# Reshaping a nanobody against a viral helix-turn-helix protein

A tryptophan on one target helix marks this site, offering both a broad ring for packing and a hydrogen bond to the binder's backbone. The target is a putative DNA-binding protein with a helix-turn-helix domain, from a viral metagenome. Every structure and effect on binding described here is predicted by computation rather than measured.

Target sequence: MSENTRRNDLDIAANIVRLAKDGMRKTHIQFGANLSWSLTVRYLKKMVSGGLLVIESDKQYYATKEGKRWLGYYDRMMAVTPEELVS

Starting nanobody: QVQLVESGGGLVQAGGSLRLSCAASGFTSGISLMAWYRQAPGKEREWVAAITSYGSTTRYADSVKGRFTISRDNAKNTVYLQMNSLKPEDTAVYYCNVKILRLFRPGESYWGQGTQVTVSA

This is the structural model for those sequences.
């Protein structure tokens, strides 16, 4: 399986986690991530179910601690910096 | 399960060249960063070079820039380290490392067994 076929999923998820660090409503995530409504709903459902996001009573999506850790790993891999002292 | 096998090490005189190979198997989905590390006797393992799986982005430790080139053959799932202008201080066991990130999974790291490079004066 070509890794290029799967890279877009991770890029989109990383962008959504970054947008949701301090809370963000679904429509603002859609706009910020440049996604169709159906893709936005699908990603948010997967990401909440997968523990990278949580939705709170204010109807905003928040990055979880696990989501922020995951994003950190993503950012370090994209920087091509396999050993990093900065968290 | 990801497995890594290094080869290509050996004994070479200073100024010479070697090409290391790391054959990877068991990759599934996600993105990967393939890297070379080295460990000289009595020293800590240090990073040498890295290449991302999806792009041509490469990085090198300052001590090897201009002398070493990392490359990848996606058809063979193999990463290479071309080492030119070798110096005695390049003597070490060289290790291949793969870091993998998948959606909804913690990042993973796998190591090969190592291949010895010895550079004589």

Numbering runs sequentially along each chain, not by an antibody scheme. In the binder's third binding loop, CDR3, Leu101 sits among target Leu10, Trp70, Tyr73, Tyr74 and Met77. Side chains from CDR1 and CDR2 gather around target Val80. Each round mutates the parent, meaning the best design so far.

## Round 1: T52R

Binder Thr52, in CDR2, rests against target Val80. Replacing it with arginine is predicted to improve binding, and T52R is carried forward. Arg52 contacts target Met78 and hydrogen-bonds to its backbone, while binder Tyr37 gains a bond to the backbone of target Pro82. Arginine probably reaches a partner that threonine cannot.

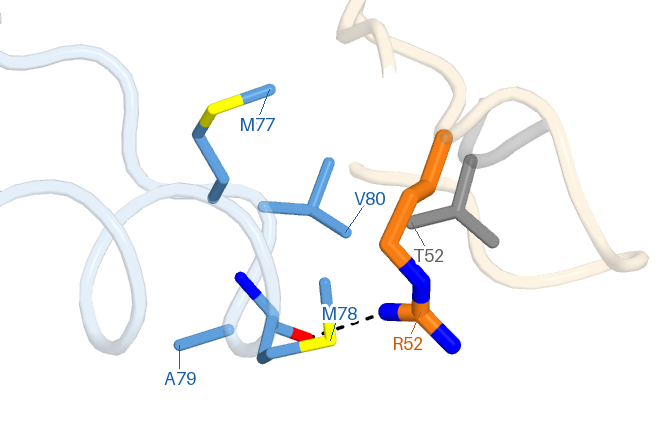
T52R near target Met78 and Val80, with the old side chain gray, the new one orange and target residues blue. Throughout, dashed lines are the polar contacts of just the one model drawn; the text goes by what most predictions agree on, which may be fewer bonds.

## Round 2: S29Q and R59L

Ser29 in CDR1 touches target Arg6; Arg59 in CDR2 meets target Val80 and hydrogen-bonds to the Ala79 backbone. Computed binding goes down. Gln29 has no stable partner, and Leu59 keeps Val80 but cannot donate the hydrogen bond. Either loss could be responsible.

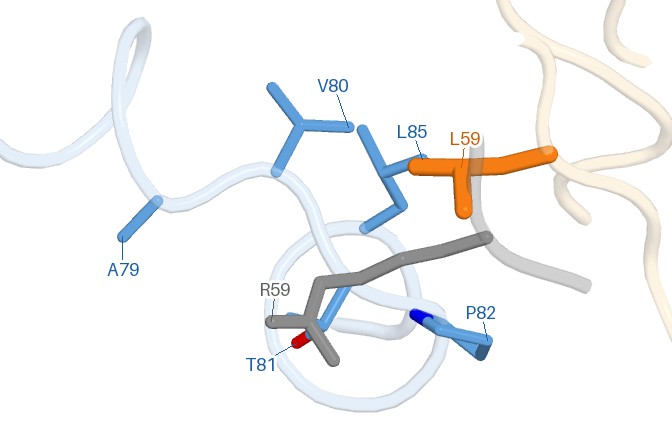
R59L beside target Ala79, Val80 and Pro82.

## Round 3: S53N and K99R

Ser53 in CDR2 grazes target Glu3. Lys99 in CDR3 contacts target Tyr73 and Leu85 and forms a salt bridge with Glu84. Predicted binding is essentially unchanged, so the parent stays. Asn53 makes no lasting contact, while Arg99 trades the lysine's partners for a hydrogen bond to the target's Thr81 backbone. Gains and losses may cancel.

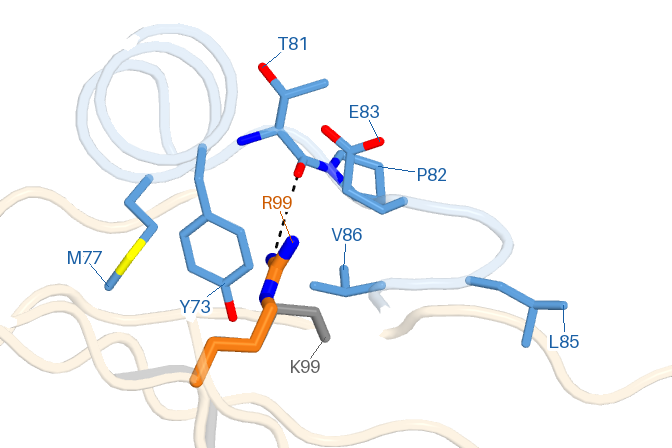
K99R with target Tyr73, Thr81 and Leu85.

## Round 4: L33W and F104S

Leu33 in CDR1 touches target Val80, and Phe104 in CDR3 covers target Lys46, Met47, Gly50 and Leu52. The modelled interface deteriorates sharply. Trp33 leaves Val80 for target Met77 and Leu85, and little Ser104 retains only Gly50. Packing changes in two places, so the blame cannot be assigned.

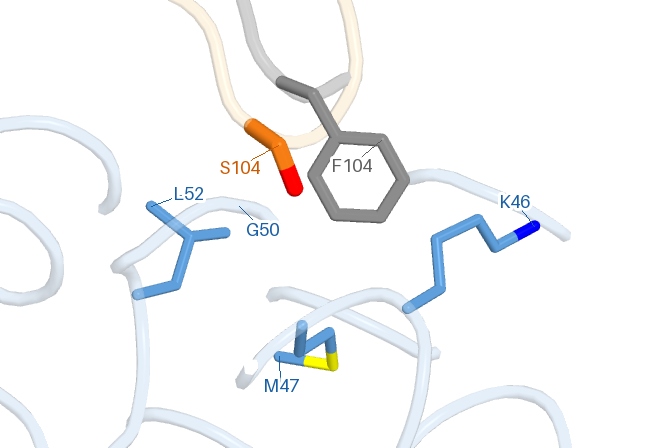
F104S with target Lys46, Met47, Gly50 and Leu52.

## Round 5: L33H

Now binder Leu33, the neighbour of target Val80, changes alone. The design is predicted to bind far worse. His33 touches target Met77 instead, suggesting that a flat, polar ring is a poor substitute for leucine against valine's methyl groups.

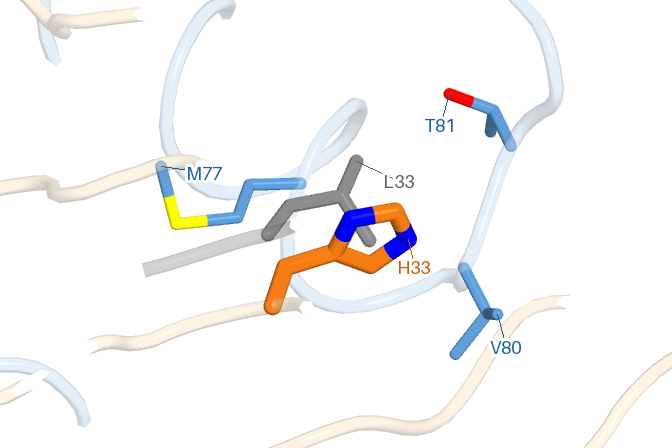
L33H near target Met77, Val80 and Thr81.

## Round 6: R59L and R102Y

Binder Arg59 engages target Ala79 and Val80, while Arg102 in CDR3 bonds through its own backbone to target Trp70. The pair is predicted to impair binding. Tyr102 preserves that bond, but the binder shifts and Leu59 only brushes the target. Both designs containing R59L fall behind, which casts suspicion on it without isolating it.

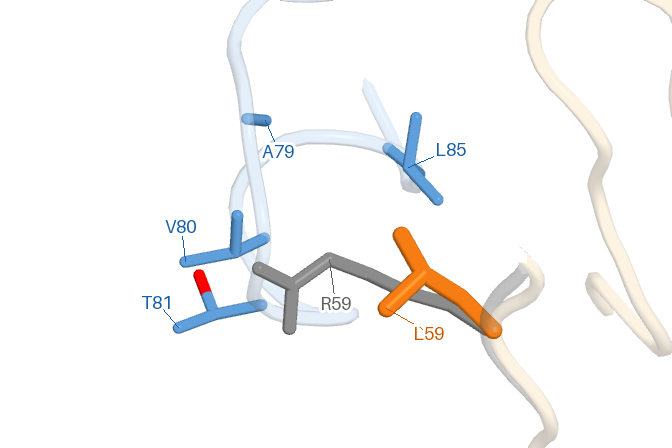
R59L near target Ala79 and Val80, with the old binder overlaid on the new pose.

## Round 7: K99S and L101P

In CDR3, Lys99 pairs with target Glu84, and Leu101 nestles among target Trp70, Tyr73, Tyr74 and Met77. Computed binding drops steeply. No reliable arrangement of the complex emerges, so new contacts cannot be read. Proline may distort the loop, and serine removes a charge, but their effects are inseparable here.

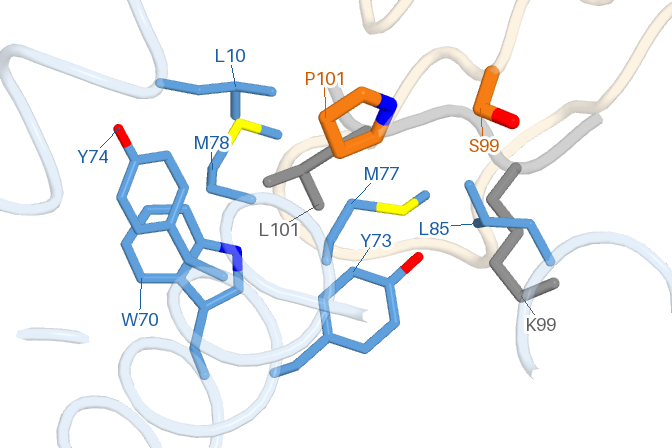
L101P and K99S with target Trp70, Tyr73, Met77 and Leu85.

## Round 8: L101M

Binder Leu101, in that largely aromatic pocket, becomes methionine. This is predicted to impair binding severely. Met101 touches the same four target residues, and only binder Ser29's contact with target Arg6 disappears, so the contacts hardly explain the result. Perhaps branched leucine fits more snugly than flexible methionine.

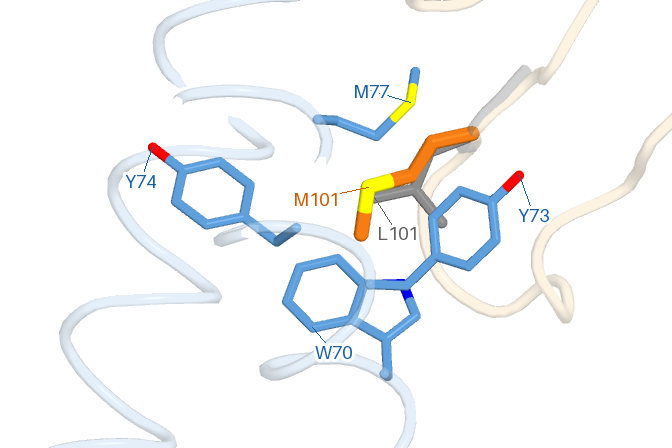
L101M among target Trp70, Tyr73, Tyr74 and Met77.

## Round 9: R59Q and L101F

These mutations replace binder Arg59, at target Ala79 and Val80, and the pocket residue Leu101. The design is predicted to bind much worse, and its placement on the target is too uncertain to interpret. Glutamine's shorter reach or phenylalanine's bulk could contribute.

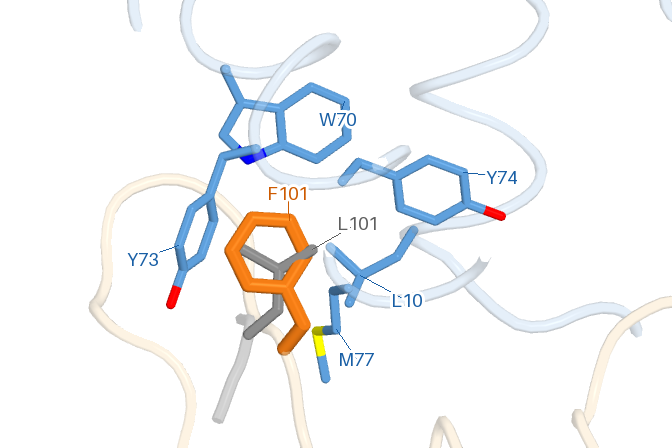
L101F with target Leu10, Trp70, Tyr73 and Tyr74.

## Round 10: S32D

Ser32 in CDR1 makes only glancing contact with target Met77. With aspartate, the modelled interface deteriorates greatly. Asp32 lies against Met77, and neighbouring binder Ile31 loses target Leu10 and Met77. A carboxylate beside this hydrophobic surface probably sheds water without gaining a compensating partner.

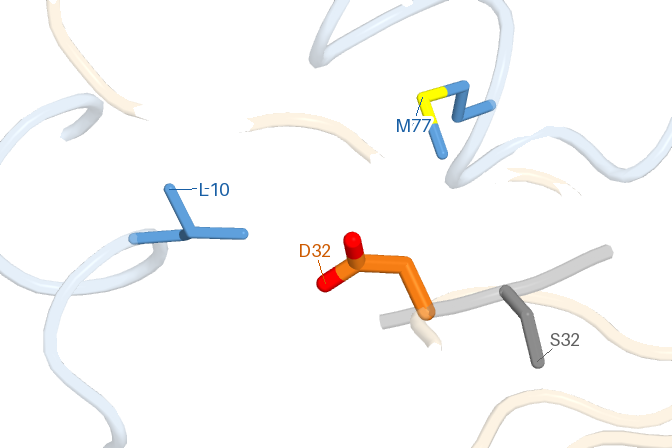
S32D beside target Leu10 and Met77.

## Round 11: F104W and S109R

In CDR3, Phe104 covers the patch around target Met47, and Ser109 hydrogen-bonds to target Glu84. Computed binding goes down. Trp104 keeps most of the patch but loses target Gly50, while Arg109 merely skims the surface. The larger ring, the missing hydrogen bond or both may be at fault.

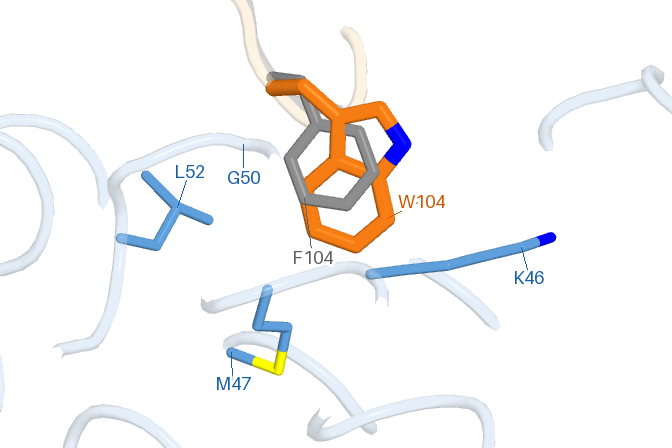
F104W against target Lys46, Met47, Gly50 and Leu52.

## Round 12: T57M

Thr57 in CDR2 also borders target Val80. Methionine leaves predicted binding about level and is not kept. Met57 makes the same contact and adds none, so the extra length seems to buy nothing.

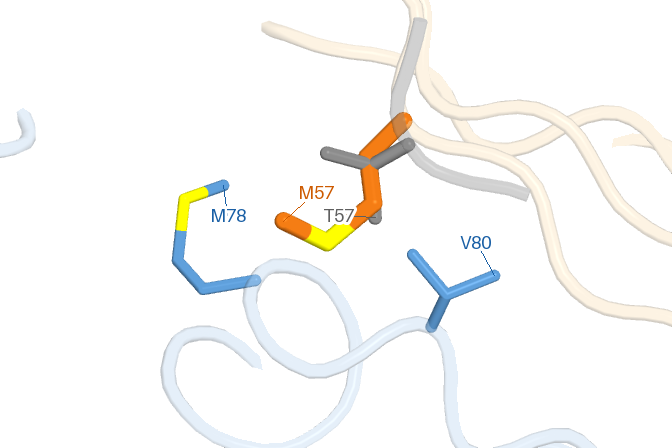
T57M near target Met78 and Val80.

## Round 13: L33R

Binder Leu33, against target Val80, becomes arginine. The mutation is predicted to impair binding. Arg33 keeps Val80 and adds target Leu85, but binder Thr57 loses Val80 and binder Tyr37 loses its hydrogen bond. Arginine's hydrocarbon stem may partly imitate leucine, which would explain why it costs less than histidine.

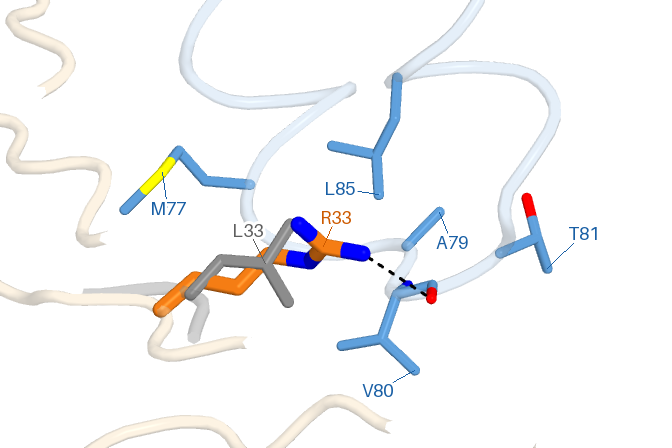
L33R with target Met77, Val80 and Leu85.

## Round 14: G55R

Gly55 in CDR2 has no consistent contact with the target. With arginine there, computed binding goes up, and G55R joins T52R in the parent. Arg55 forms a salt bridge with target Asp11, and adjacent binder Tyr54 leaves target Arg7 for Asn8 and Asp11, hydrogen-bonding to the latter. The gain likely comes from engaging this previously unused acidic residue.

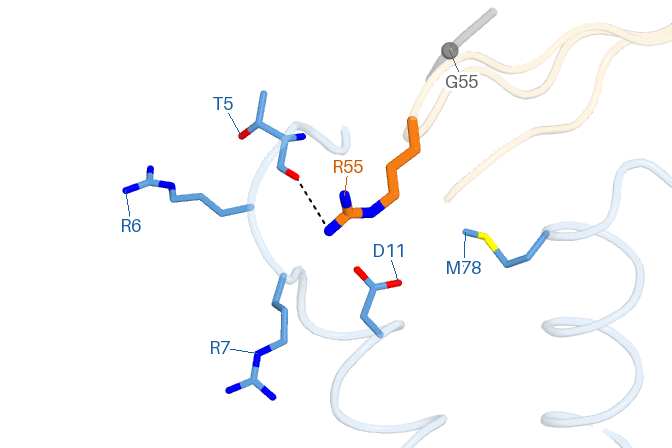
G55R near target Arg6, Arg7 and Asp11.

## Round 15: K99L

In this parent, binder Lys99 touches target Tyr73 and Leu85. The leucine variant is predicted to bind worse. Leu99 contacts target Tyr73 and Arg76 as the binder shifts, and binder Ile31 loses target Leu10 and Met77. The rearrangement may cost more than its new contacts return.

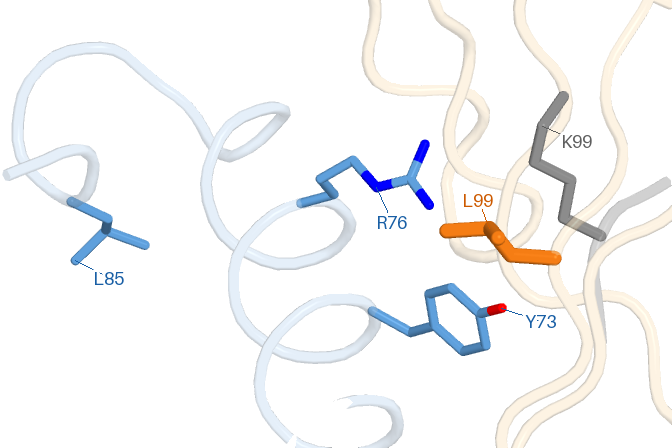
K99L with target Tyr73, Arg76 and Leu85.

## Round 16: L101F

Binder Leu101, surrounded by target Leu10, Trp70, Tyr73, Tyr74 and Met77, now becomes phenylalanine with no accompanying mutation. Computed binding falls a long way. Phe101 keeps all five neighbours, but the backbone of binder Glu108 loses its hydrogen bond to Tyr73. As with methionine, the likely problem is shape: touching the same residues need not mean fitting them.

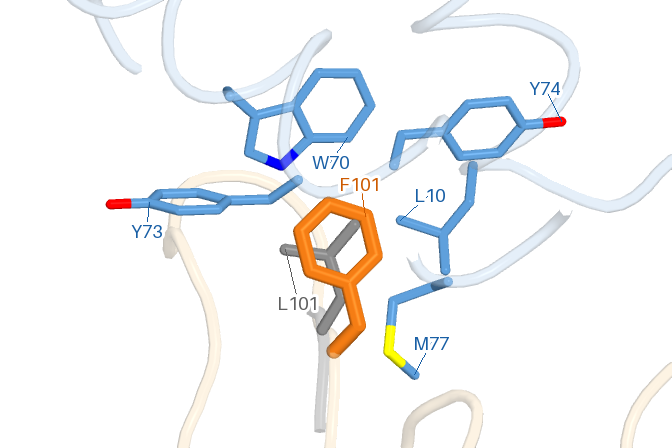
L101F among target Leu10, Trp70, Tyr73, Tyr74 and Met77.

## Round 17: R102M

Binder Arg102 holds target Trp70 through a backbone hydrogen bond. Methionine makes little difference to predicted binding, and the parent is retained. The bond survives, as it does with tyrosine, presumably because it does not involve the binder's side chain.

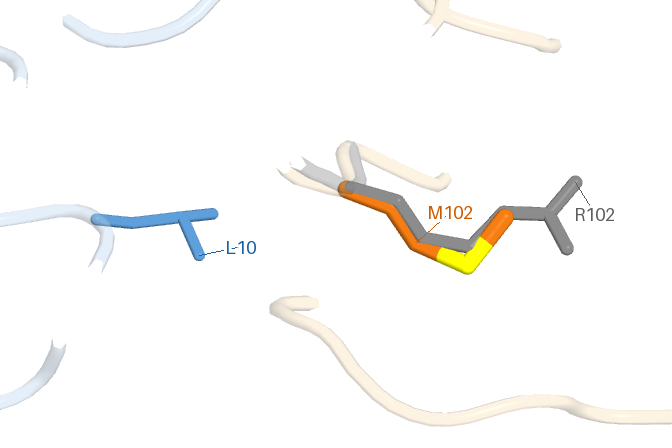
R102M with target Leu10.

## Round 18: K99L and F104Q

Binder Lys99 lies against target Tyr73 and Leu85, and binder Phe104 against target Lys46, Met47, Gly50 and Leu52. The modelled interface improves, and both mutations are kept. The binder shifts: Leu99 meets target Tyr73 and Met77, Gln104 retains only Lys46, and binder Trp47 and Ala50 close in on target Val80.

Because K99L alone sets this same parent back, F104Q makes the difference when Leu99 is present; it is never tested alone. Giving up the aromatic contacts may let the binder settle into a position that suits the leucine.

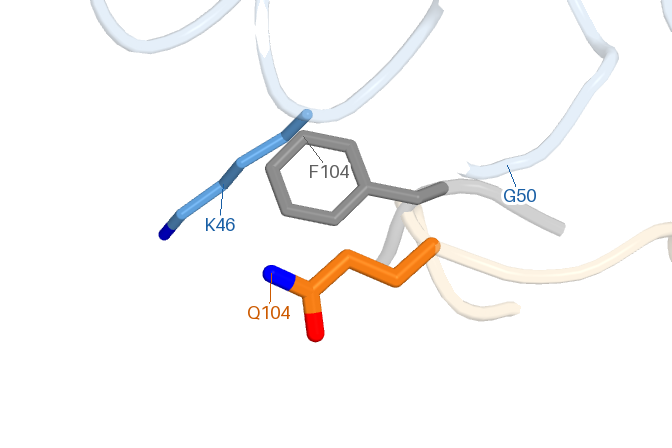
F104Q near target Lys46 and Gly50, with the old binder overlaid on the new pose.

## The resulting design

The best design carries T52R, G55R, K99L and F104Q. It is predicted to bind far better than the starting nanobody, and its interface is modelled with confidence.

Final sequence: QVQLVESGGGLVQAGGSLRLSCAASGFTSGISLMAWYRQAPGKEREWVAAIRSYRSTTRYADSVKGRFTISRDNAKNTVYLQMNSLKPEDTAVYYCNVLILRLQRPGESYWGQGTQVTVSA

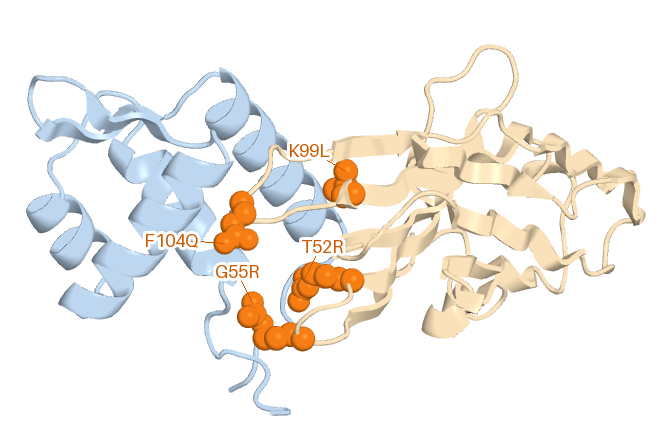
The final complex, with the target pale blue, the binder pale orange and the side chains that differ from the start as orange spheres.

## What this target wants from a binder

The predictions favor leucine at binder position 101, in the pocket formed by target Leu10, Trp70, Tyr73, Tyr74 and Met77. Even hydrophobic methionine and phenylalanine fare much worse. They also favor leucine over histidine or arginine at binder position 33, against target Val80, and disfavor aspartate at position 32, beside target Met77.

Around this hydrophobic core, they favor long, positively charged hydrogen-bond donors in CDR2. In the final model, binder Arg52 engages target Thr81 and Glu83, and binder Arg55 bridges to target Asp11 and Glu83. Binder Arg59 bonds to the target backbone and seems worth keeping, although it is only ever replaced alongside another mutation.

Binder positions 57 and 102 tolerate methionine without benefit. Positions 99 and 104 are best chosen together: leucine against target Tyr73 is favored with glutamine at 104, but disfavored while phenylalanine remains there.